The target is a transcription regulator TrmB N-terminal domain-containing protein from Sulfolobaceae.

Target sequence: MEREFLERFTLSELILVLLSKQCMTLEELEEKTGTKKNVLLVYLTRLSKRGLITRKWRKIAGIKVREYCLKYRDELA

Starting minibinder sequence: SVEEEMLRFLRERTGSPEAVAIFRRILKKFRGMSEAEVKAFFALLDADGNGILSRVKQYALKYVRSANS

Here is the predicted structure of the unmutated complex.
């Protein structure tokens, strides 16, 4: 049921759809995709090198964590 | 078409032909989903519409509802 649509999309596609909504941490992406962090990091690094996403720091509970965001034109990359 | 309009919006917003190509492939995959599957997918994503995601959701729902009517 809920996992069948995950098989329909590639991991890169799922990441981009998720990030088109909001920036997400690695942990949030792991929860939403069901994919281990080490695999996610490979895909996120590739997407970043392609200029499709960007990486930011966010403070959560006093700790800096890495967030990933879709790269928009008006960010003046 | 609705697809063409959404893809033009994506190009304007992202400025990336590669991003547009990826989202084009994503939209085509929704054509094989049921309405229940589409709703479950966007419930997982928390569908507070925001630009690109809002348009992807609207397209997916329109297509599925048209196919089911």

Every structure and outcome here is a computational prediction, and none has been tested in the laboratory.

What does the replacement E12R do in the binder's first helix, where E12 hydrogen-bonds to target R73 through its backbone?

Result: It is predicted to improve binding, and this design becomes the parent, the best so far and the basis for the next step. R12 only grazes target R73, so the contacts do not explain the gain.

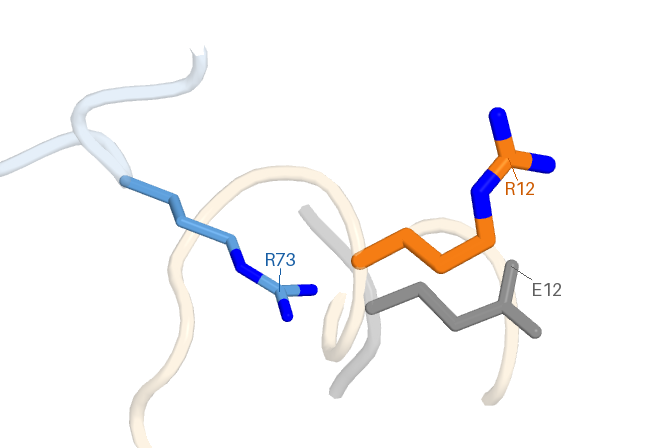
E12R beside target R73, with the old side chain gray, the new one orange and target residues blue. Each close-up shows one of several predicted models, with close polar atoms joined by dashes; the description keeps to bonds found in a majority of the models.

Binder T14 brushes target residues L70 to R73, while E18, in helix 2, forms a salt bridge with target R50 and rests on target L52. What happens with T14D and E18D together?

Result: Predicted affinity decreases sharply, and the parent stays. The binder can no longer be placed reliably on the target. The shorter aspartate may reach R50 poorly, but T14D could also be responsible.

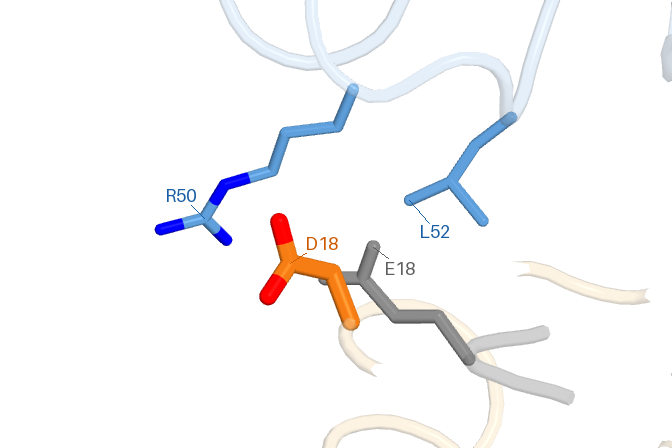
E18D with target R50 and L52.

In helix 4, binder L52's predecessor, I52, lies against target S20 and Y72, and A67 has no lasting contact with the target. How does the pair I52L and A67L fare?

Result: The design is superior by the score, and both replacements are kept. Binder L52 has the same partners, and L67 makes no steady contact. Backbone hydrogen bonds appear from binder R31 to target R8 and from binder L53 to target S20, while some packing on target R8 and F9 is lost. Neither replacement can be credited alone.

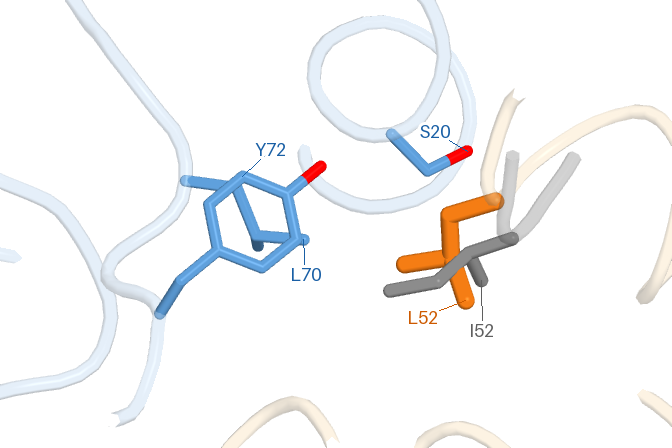
I52L among target S20, L70 and Y72.

What follows from R12E with L44S, given that the parent's R12 is now modelled with a backbone hydrogen bond to target R73 and its L44, in helix 3, leans on target F5?

Result: The step is predicted to be neutral and is not carried forward. E12 keeps the backbone bond, and S44 only skims target M1 and F5. New packing of binder E18 on target R50 and binder L45 on target M1 may offset the lost leucine.

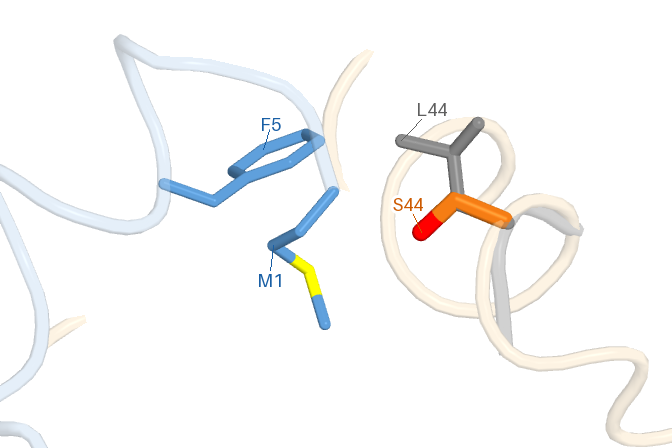
L44S near target M1 and F5.

Binder D46 sits in a loop, where it lies against target K21 and forms a salt bridge with it. What is the effect of D46G?

Result: Predicted affinity increases, and G46 joins the parent. The salt bridge is gone and glycine hardly meets K21, while binder E18 gains packing on target R50. Glycine allows backbone angles that other residues resist, so it may let the loop settle more comfortably.

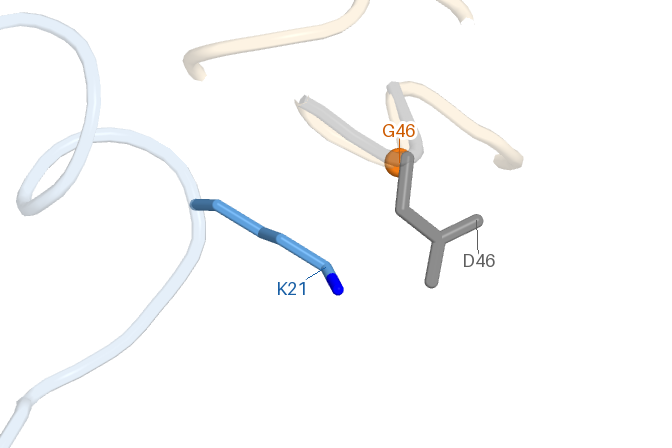
D46G next to target K21.

Binder L7 and L10, in helix 1, make no steady contact with the target, and F30, in helix 2, rests on target F9. What comes of combining L7E, L10I and F30M?

Result: The combination is predicted to be beneficial, and all three are retained. M30 still meets target F9. Binder R11 gains a backbone hydrogen bond to target R73 and binder L52 reaches target L70, while the bond from binder R31 to target R8 disappears. Flexible methionine may fit F9 more easily than a rigid ring, though its share of the gain is not isolated.

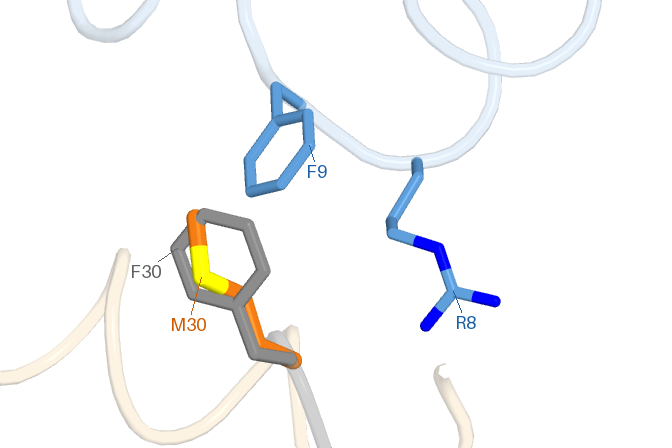
F30M with target R8 and F9.

How does A19I perform in helix 2, where the binder's alanine only just reaches target L52?

Result: The design is level with the parent by the score, so A19 stays. I19 does press against target L52, and binder F23 and L44 pick up contacts with target V17 and K32, respectively. Binder L52 loses target L70, however, and these changes may cancel out.

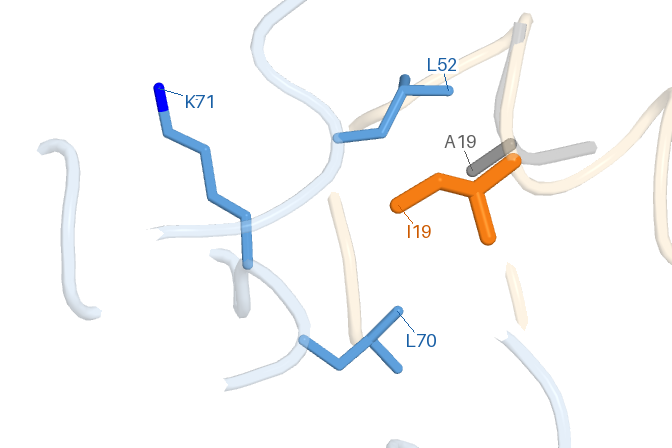
A19I near target L52, L70 and K71.

Binder R13 lies on target Y72 and shares a backbone hydrogen bond with target R73, while binder L44 touches target E2 and F5. What do R13Q and L44A change?

Result: Predicted affinity is essentially unchanged, and neither is adopted. Q13 loses Y72 but keeps the bond, which needs no particular side chain. A44 has only glancing contact with target F5 and K32. Neither original side chain appears essential.

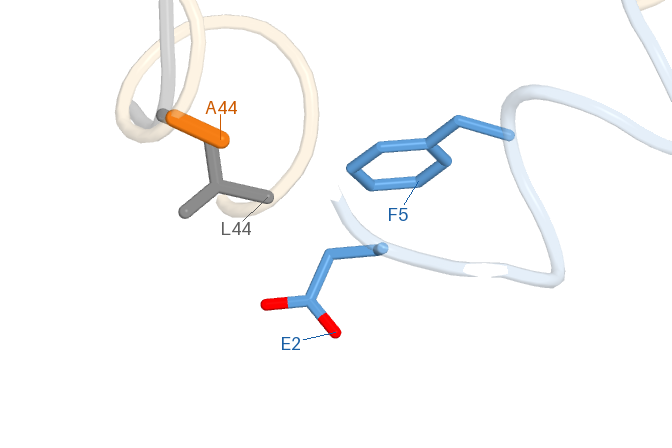
L44A beside target E2 and F5.

What if E18D is paired with I26L? In the parent's helix 2, E18 contacts target R50 and L52, forming a salt bridge with the former, and I26 sits against target F9, E13 and V17.

Result: The pair is predicted to impair binding severely and is dropped. No dependable pose emerges. Both steps containing E18D fare badly, which hints that glutamate's reach matters, but leucine's different branching could contribute here.

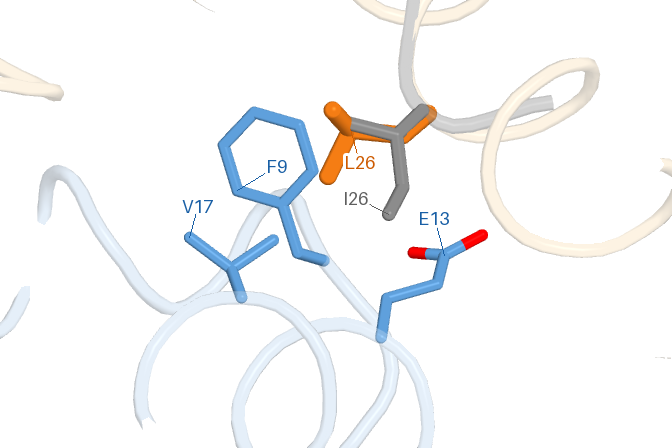
I26L among target F9, E13 and V17.

How does I26Y fare alone, at that same contact with target F9, E13 and V17?

Result: It is far inferior by the score, and the parent stands. The binder's placement becomes uncertain, this time through a single replacement. A broad, rigid ring with a polar hydroxyl probably cannot fit the space that isoleucine fills.

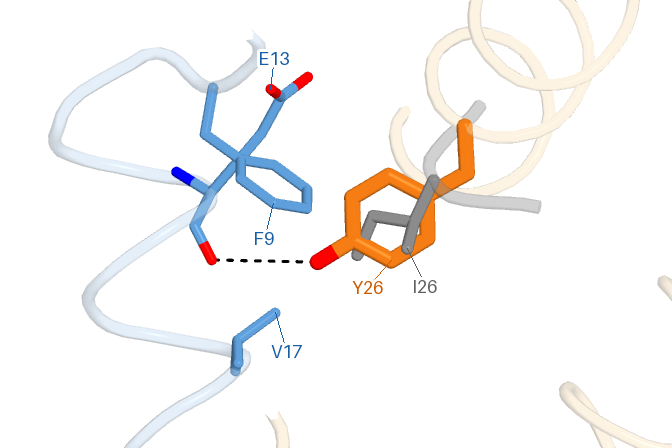
I26Y with target F9, E13 and V17.

Binder R12 and G46 lightly touch target R73 and K21, respectively, and M30 rests on target F9. What happens when R12E, M30F and G46D restore the starting residues?

Result: Predicted affinity decreases, so R12, M30 and G46 remain. D46 recovers its salt bridge with target K21, F30 meets target F9 and E12 grazes target R73, while binder L45 loses target V17. The outcome agrees with the earlier steps and suggests that a salt bridge need not bring a net benefit, but it singles out no one replacement.

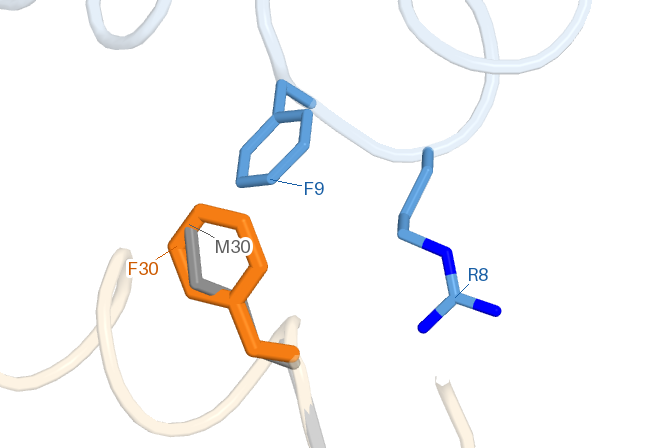
M30F beside target R8 and F9.

Binder K29 lies against target R8, F9 and E13, with a hydrogen bond to R8 and a salt bridge to E13. In the binder's loops, G15 skims target R73 and M33 touches target R8. What do G15E, K29Y and M33D do together?

Result: They are predicted to be strongly deleterious and are discarded. The complex cannot be modelled with confidence. Losing the positive charge opposite E13 is a plausible cause, though either new acidic residue could also disturb its loop.

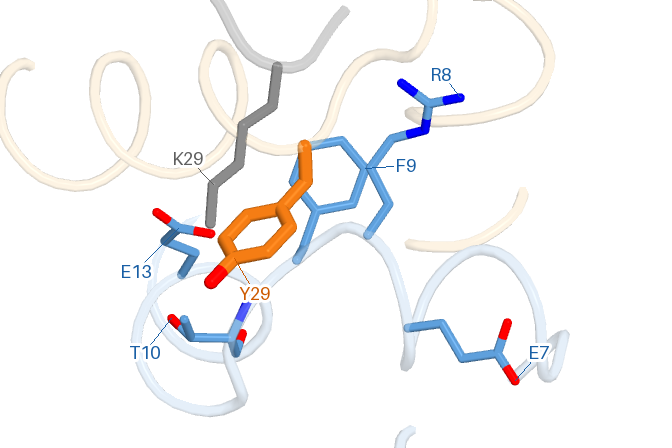
K29Y laid onto the parent's pose, near target R8, F9 and E13.

What is the outcome of V20A with I26M in helix 2, where binder V20 has no steady target contact and I26 meets target F9, E13 and V17?

Result: This step is predicted to improve binding and gives the new parent. M26 keeps the same partners, and A20 stays out of contact. Binder F23 gains target V17 and S20, and binder L44 adds a backbone hydrogen bond to target K32, while binder R13 and L52 lose target Y72 and L70, respectively. Unbranched methionine may adapt to this patch as tyrosine cannot, although V20A may also help.

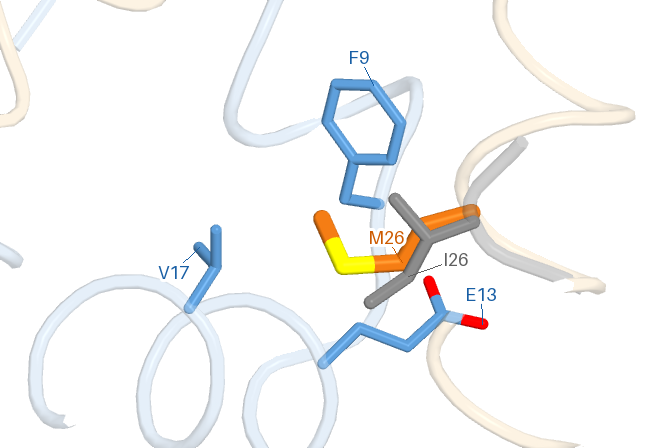
I26M against target F9, E13 and V17.

Binder L44 rests on target E2 and F5, and binder L53, in helix 4, on target S20 and K21. How do L44F and L53V compare with the parent?

Result: They are predicted to be neutral and are not kept. Both new residues preserve the packing, along with the backbone hydrogen bonds to target K32 and S20, and binder A40 now touches target F5. Position 44 again seems tolerant of very different side chains.

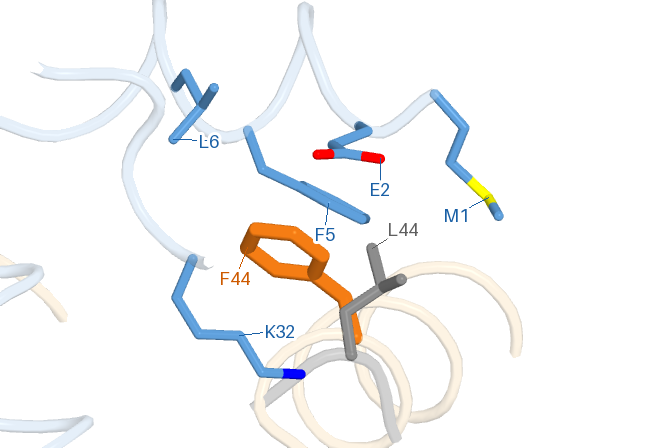
L44F near target E2, F5 and K32.

What does L52I do alone, with the binder's leucine lying against target S20 and Y72?

Result: Predicted affinity holds steady, and the parent keeps leucine. I52 adds packing on target L70 and a backbone hydrogen bond with target S20, and binder N50 and G51 bond to the backbone of target K21. The extra contacts bring no evident advantage, so either isomer seems to suit this site.

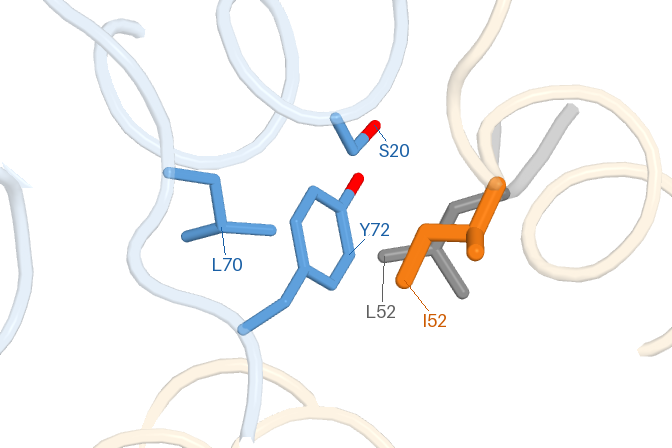
L52I with target S20, L70 and Y72.

Binder M26 contacts target F9, E13 and V17, and binder F41, in helix 3, nestles against target F5, F9 and L14. What happens with M26Y and F41Y?

Result: The design is far inferior by the score and is set aside. It has no reliable pose. Tyrosine at position 26 could account for this, given its earlier showing, so the cost of adding a hydroxyl at position 41 remains unknown.

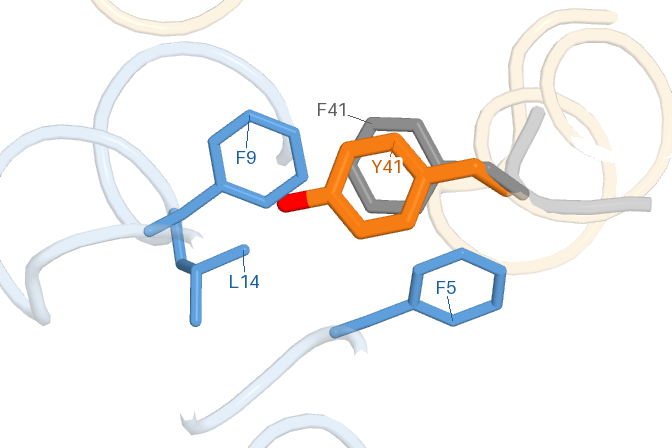
F41Y laid onto the parent's pose, with target F5, F9 and L14.

Binder F23 covers target L16, V17 and S20, binder K29 pairs with target E13 beside R8 and F9, and binder L52 meets target S20 and Y72. What follows from F23Y, K29Y and L52K?

Result: Predicted affinity decreases steeply, and the parent is unchanged. No trustworthy arrangement of the complex is found. The step removes a salt bridge and puts polar groups at two hydrophobic positions, and any of these changes could be to blame.

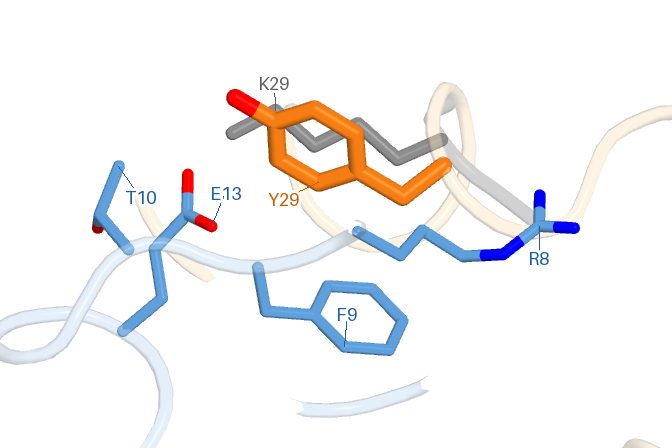
K29Y overlaid on the parent's pose, beside target R8, F9, T10 and E13.

The best design overall comes from the V20A and I26M step. It carries L7E, L10I, E12R, V20A, I26M, F30M, D46G, I52L and A67L, is far superior to the start by the score, and has a confidently predicted interface.

Final sequence: SVEEEMERFIRRRTGSPEAAAIFRRMLKKMRGMSEAEVKAFFALLGADGNGLLSRVKQYALKYVRSLNS

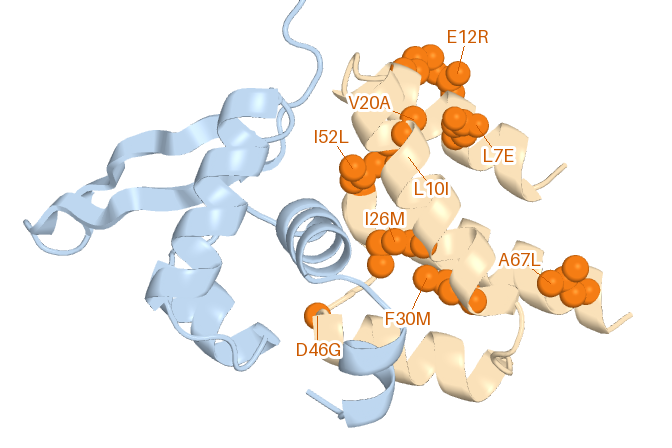
The final complex, with the target pale blue, the binder pale orange and side chains that differ from the start as orange spheres.

The predictions favor a hydrophobic binder face over target F5, F9, L14, L16, V17 and L18, supplied by binder I22, F23, M26, M30, F41 and L45. Methionine suits positions 26 and 30, though each arrives alongside other replacements. Leucine or isoleucine at binder position 52, and leucine or valine at 53, cover the region around target S20. Binder E18 and K29 provide charged partners for target R50 and E13, and the backbone of binder residues 11 to 13 holds target R73. Glycine is preferred at binder position 46 and, less consistently, arginine at 12, while 44 is permissive.

The clearest thing to avoid is tyrosine at binder position 26. The predictions also disfavor shortening E18 to aspartate, exchanging K29 for tyrosine and adding polar groups at 23, 41 or 52, although that evidence comes only from combined replacements.